# Substitutions in a minibinder against a Vibrio S24 family peptidase

The target was an S24 family peptidase from Vibrio, possibly a single domain of it.

Target sequence: SAGGGFINEDGESIMVSSHFLPLLNSVRVETLIALRVHGDSMEPAISDEGIVFIDTADKKIIDGKVYVYKQADVLRVKRLEYSVNGLVIKSFNDRYSDERISKKDFDDFCVIGRVIYSINKL

Starting binder: MPTLDARIAQVKDIMGAGAEILLERRRGDRAVVLLYNRRTDTYAVAAFYLPTPDGVRLLTVFQLPEAEARRRYRRALRSLGLPP

Predicted complex (target, then binder):
């Protein structure tokens, strides 16, 4: 097909050409997931209805990086950083307050993977 | 190389312990699944092709209400050329 080098989205799936895959931080296909994001808490960096690509093999929290995680069975996309007593969950959108997860609540918290790329809808 | 079963299992694992597959269509190298999580009362739709030399097609949408999830499932079937 002549579609190499672009991403084609039809609302229900997204085509990622083989030329583009190496540019996604050398992620392996078997650990790559593409998710549609809902909400504006990560704007302007990640738009409502935008697409994030995550590497599910990359679960180590590095301060300031963006992750998809599950907390009490709810998936979210946020910046994470360590604090003395746990984690701080940060939004890019200044209208949202930081949230904190204490060490006692870690049993309900699970990193799914690090966001390595995003595509915004304008 | 991932299989369709491995992809579907990955999505189900992400949804968690309450997740179940409600509907699934697959043909050859492609699949669409509708999932439900009884613990959160939310739905997910995932669409996959197995990788080819030209690329890969994928997208998952989590945490949907039922009506929207069923609409997305039907649209994904059409998009991937799968029967209803």

All structures and binding outcomes here are computed estimates, presumably reasonable but never measured.

## 1. V56S

Given V56S, the variant was expected to bind about as well as the baseline, here the starting design. Val56, in the binder's fourth strand, had made a backbone hydrogen bond with target Val16 and rested against target Leu21. Serine only grazed target Gly4 and Met15, and the binder shifted, losing its Arg7 hydrogen bonds to the target backbone. New contacts, including binder Leu59 against target Val16, may have compensated. Valine was kept.

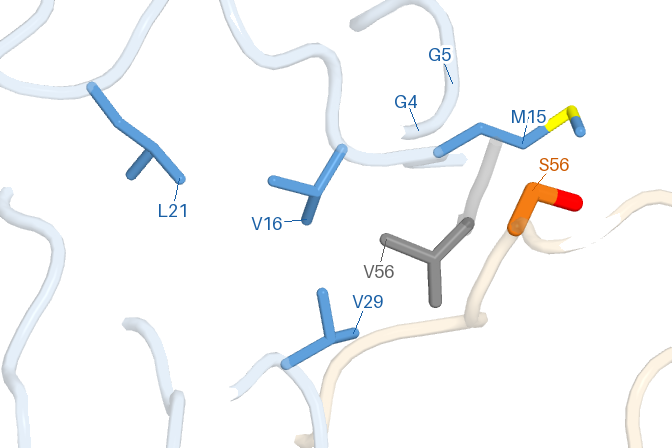
V56S near target Met15, Val16 and Leu21, with the old side chain gray, the new one orange and target residues blue. In every panel, a dashed line is a polar contact in that particular model; a bond that most other predictions lack is treated as absent in the text.

## 2. G55Q

The predicted outcome of G55Q was a large loss of binding. Gly55, also in the fourth strand, had lain lightly alongside target residues Met15 through Ser18. The variant could not be placed reliably on the target, so its contacts offered no explanation. Glycine stayed.

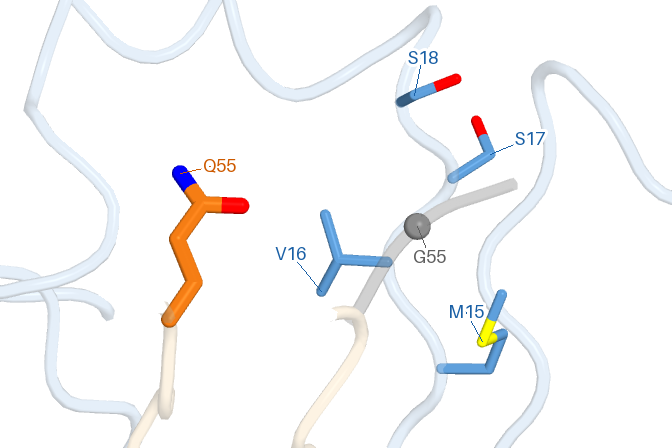
G55Q laid onto the earlier design's pose, beside target Met15 through Ser18.

## 3. T60S

For T60S, the prediction was better binding. Both residues paired the binder's fourth strand with target Ala34 and Arg36 through backbone hydrogen bonds. The gains came elsewhere, in backbone hydrogen bonds from binder Asp13 to target Lys70 and from binder Ala17 and Gly18 to target Asp73. Removing threonine's methyl group may have let the binder settle differently. This variant became the baseline.

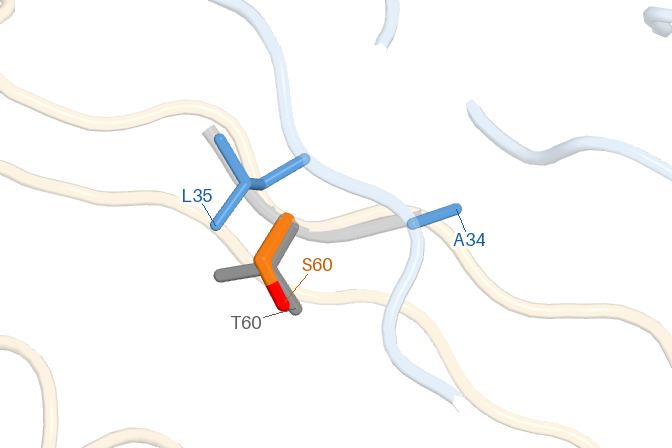
T60S beside target Ala34 and Leu35.

## 4. V56P

Introduced into the binder, V56P lowered the predicted affinity. The backbone pairing with target Val16 disappeared, and proline only brushed target Val29 and Glu30 in a shifted pose. Proline lacks an amide hydrogen and fits poorly in strands. Since serine had lost the same pairing without a clear penalty, backbone distortion was a plausible extra cost. The substitution was dropped.

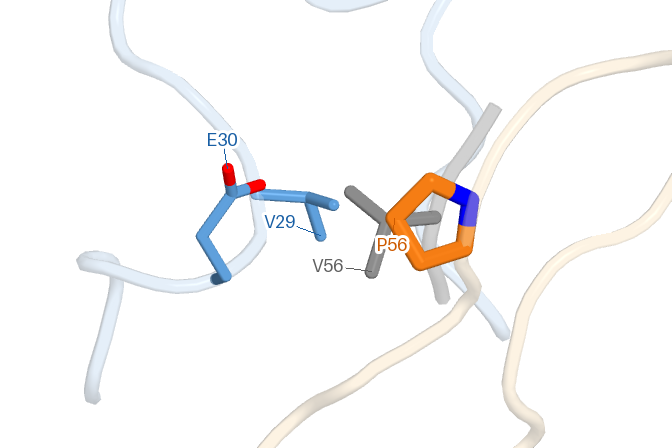
V56P near target Val29 and Glu30, with the old binder laid onto the new pose.

## 5. G55Q on the T60S baseline

Against the target, this G55Q variant was predicted to perform worse than the baseline. This time glutamine could be placed, leaning on target Ser17. However, the preceding binder loop lost the contact of Pro51 with target Val29 and the backbone hydrogen bond of Pro53 to target Ser18. Glycine's small size or backbone freedom probably helped seat that loop, and it was retained.

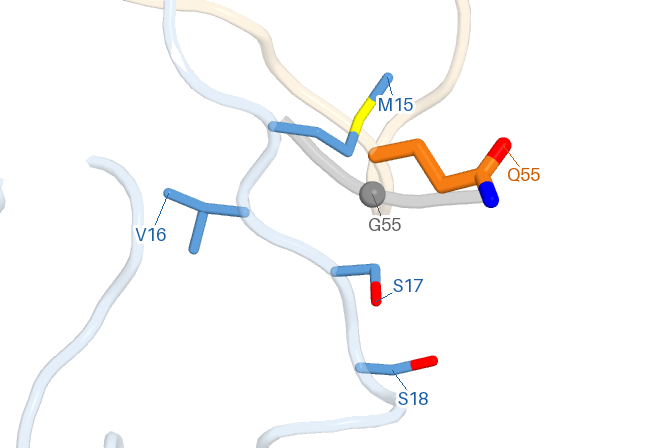
G55Q alongside target Met15, Val16, Ser17 and Ser18.

## 6. R57F

For R57F, computed binding was much lower. From the fourth strand, Arg57 had formed a salt bridge with target Asp10 and a hydrogen bond to target Ser13. Phenylalanine preserved the packing against target Ile14 and Met15 but could supply neither polar interaction, which suggested that bulk alone was insufficient here. Arginine remained.

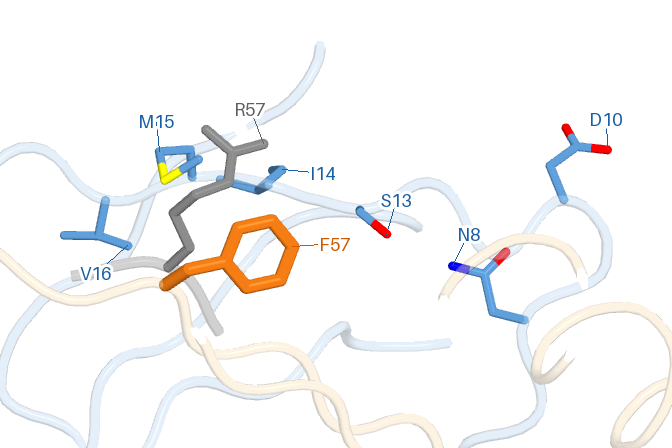
R57F among target Asp10, Ser13, Ile14 and Met15.

## 7. R72Y

Given R72Y, the variant was expected to fall far short of the baseline. Arg72, in the binder's second helix, had formed a salt bridge with target Glu12 while sitting near the like-charged target Arg36. Tyrosine still touched Glu12 but removed both the attraction and the repulsion. The salt bridge apparently mattered more, and arginine was kept.

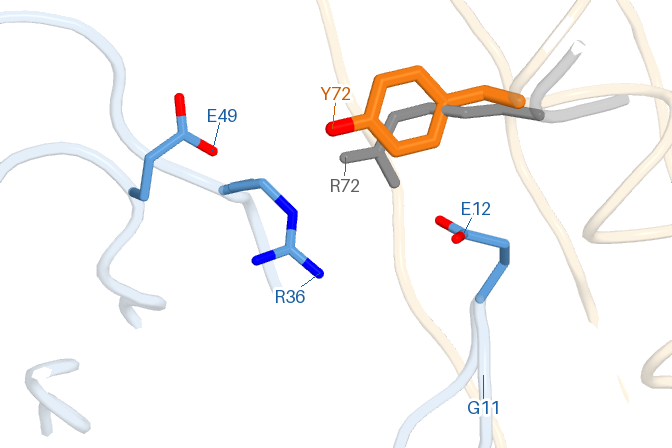
R72Y near target Glu12, Arg36 and Glu49.

## 8. D13S

The modelled outcome of D13S was a loss of binding. This position in the binder's first helix kept its backbone hydrogen bond to target Lys70, while binder Gln10 lost contact with target Ile33. Removing a negative charge near the lysine might also have hurt, although no salt bridge had been seen. The baseline was unchanged.

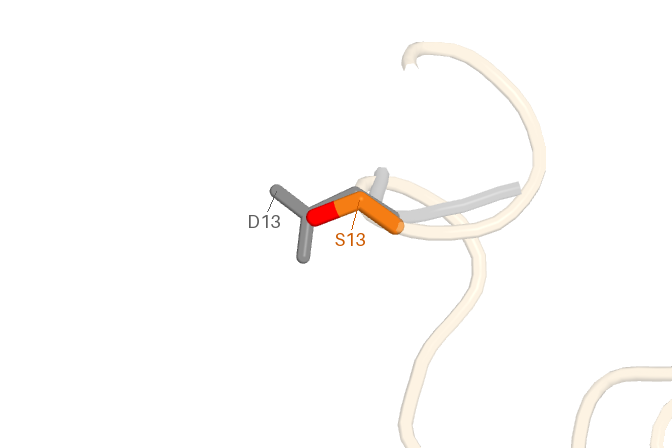
D13S, with no target residue close enough to be drawn.

## 9. L64E

The prediction for L64E came out better than for the baseline. Leu64, in the fourth strand, had made no consistent target contact. Glutamate just reached target His38, and binder Phe62 gained a backbone hydrogen bond to that histidine. Binder Leu59 also regained a contact with target Glu12, though binder Val56 left target Leu21. A polar residue may have suited this edge of the interface better. L64E was carried forward with T60S.

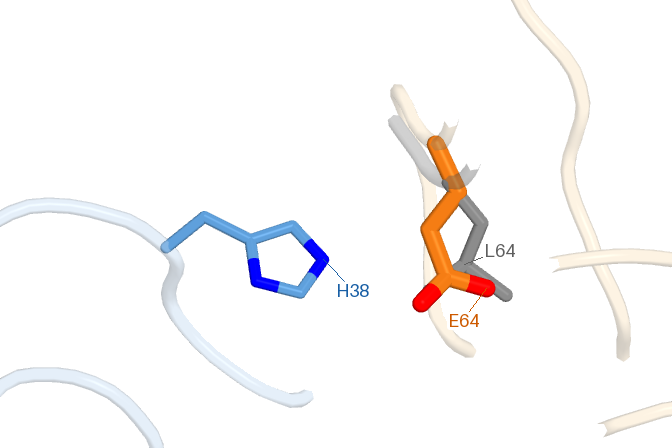
L64E beside target His38.

## 10. Q63N

Once in the binder, Q63N compromised the predicted affinity. Gln63, in the fourth strand, had lain against target Leu75 and hydrogen-bonded to its backbone. Asparagine carries the same amide on a side chain one carbon shorter, and it made only glancing contact with target Leu75 and His38. Reach seemed to be what was missing, and glutamine stayed.

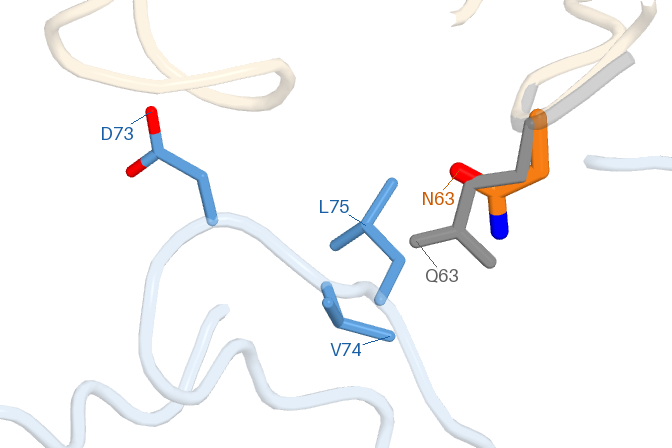
Q63N near target Asp73, Val74 and Leu75.

## 11. V61T

Against the target, the V61T variant was predicted to outperform the baseline. Val61, in the fourth strand, had rested against target Arg36. Threonine preserved that packing and added a hydrogen bond to it, while binder Arg72 also came into contact with Arg36. The likely advantage was a hydroxyl group offered to a polar neighbor without sacrificing valine's branched, strand-favoring shape. V61T joined the baseline.

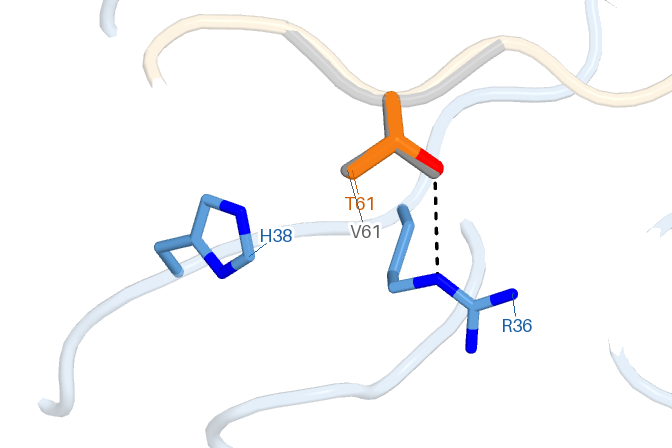
V61T beside target Arg36 and His38.

## 12. A76K

With A76K, predicted binding was far lower. Ala76, in the second helix, had sat against target Glu12. Lysine added a salt bridge to that glutamate and a hydrogen bond to its backbone, but binder Arg72 lost its packing against target Arg36. The attractive new contacts did not explain the result; the long side chain may have crowded the helix against the target. Alanine was retained.

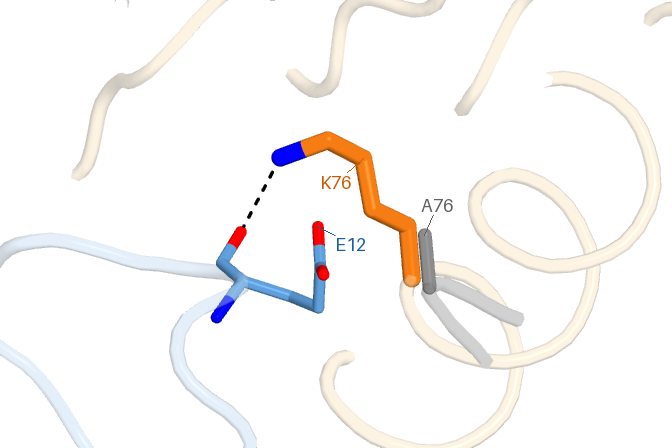
A76K next to target Glu12.

## 13. V56E

Given V56E, the variant was expected to bind less well than the baseline. Glutamate kept valine's backbone pairing with target Val16 and its contact with target Val29. Nearby, however, binder Pro51 and Pro53 lost their respective holds on target Val29 and Ser18. Since neutral serine had been tolerated earlier, the trouble may have been a longer, charged side chain among nonpolar neighbors. The substitution was discarded.

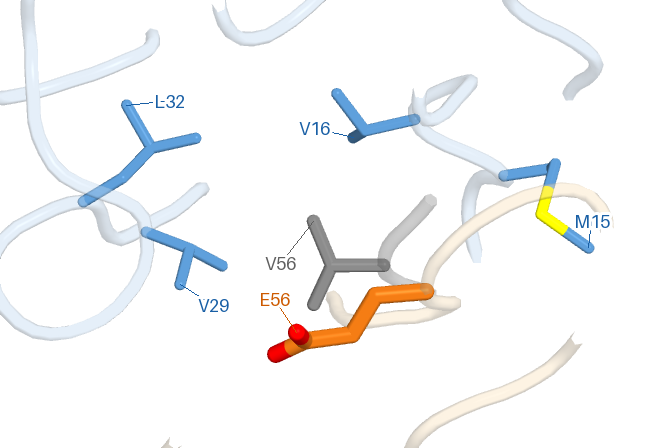
V56E among target Val16, Val29 and Leu32.

## 14. A47K

The computed outcome of A47K was a large drop in binding. Ala47, in the binder's third strand, had scarcely reached target Glu12 and Ser13. Lysine pressed against Glu12 and hydrogen-bonded to its backbone, while binder Ala76 lost contact with that glutamate. The larger residue may have displaced this target loop from the second helix. Alanine stayed.

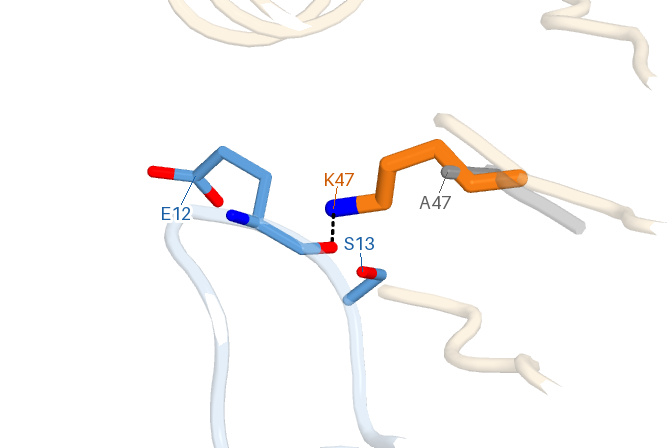
A47K near target Glu12 and Ser13.

## 15. A76E

A76E drew a prediction of much worse binding. Where alanine had simply touched target Glu12, glutamate hydrogen-bonded to the backbone of target Glu12 and Ser13 but brought its negative charge close to that of Glu12. Farther away, binder Gly18 and Asn37 lost contacts with target Asp73. Repulsion may have contributed, but because lysine had also fared badly here, size was the likelier shared cause. The substitution was not kept.

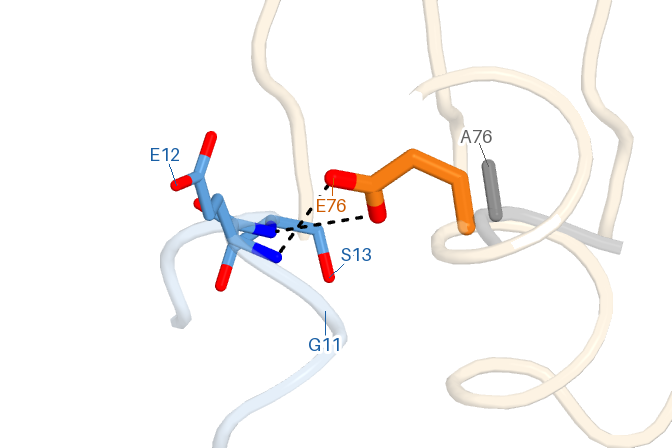
A76E beside target Gly11, Glu12 and Ser13.

## 16. L59A

Introduced into the binder, L59A greatly reduced the modelled affinity. Leu59 had reached from the fourth strand to target Glu12, Ser13, Ala34, Leu35, Arg36 and Ile51. Alanine touched only Ser13, probably leaving a partly hydrophobic pocket unfilled. Leucine was retained.

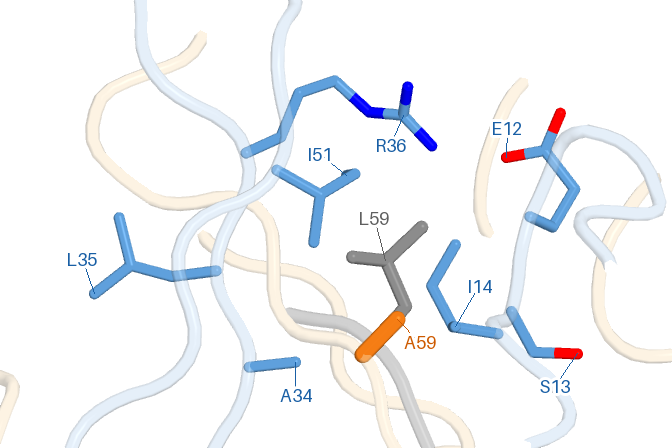
L59A among target Ser13, Ala34, Leu35, Arg36 and Ile51.

## The resulting design and what the predictions favor

The best design overall carried T60S/V61T/L64E. It was predicted to bind far better than the start, with a confidently modelled interface.

Final binder: MPTLDARIAQVKDIMGAGAEILLERRRGDRAVVLLYNRRTDTYAVAAFYLPTPDGVRLLSTFQEPEAEARRRYRRALRSLGLPP

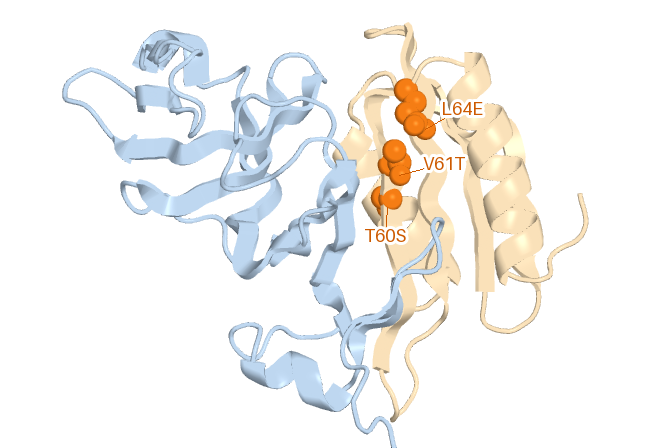
The whole final complex, with the target pale blue, the binder pale orange and side chains that differ from the start as orange spheres.

The predictions favored a binder whose fourth strand paired, backbone to backbone, with target Ile14, Val16, Ala34 and Arg36. Along that strand they favored glycine at 55, valine or serine at 56, arginine at 57 for target Asp10, and a large hydrophobic side chain such as leucine at 59. Farther along, they preferred a small serine at 60, threonine's hydroxyl at 61 for target Arg36, glutamine's reach at 63 for target Leu75, and glutamate at 64 beside target His38. In the binder's helices, they favored keeping Asp13 near target Lys70 and Arg72 paired with target Glu12.

They disfavored proline or glutamate at binder position 56, aromatic replacements for the salt-bridging Arg57 and Arg72, and shorter side chains at 59 and 63. At binder positions 47 and 76, facing the target's Glu12 loop, they strongly preferred alanine to long charged residues, even when those residues added hydrogen bonds.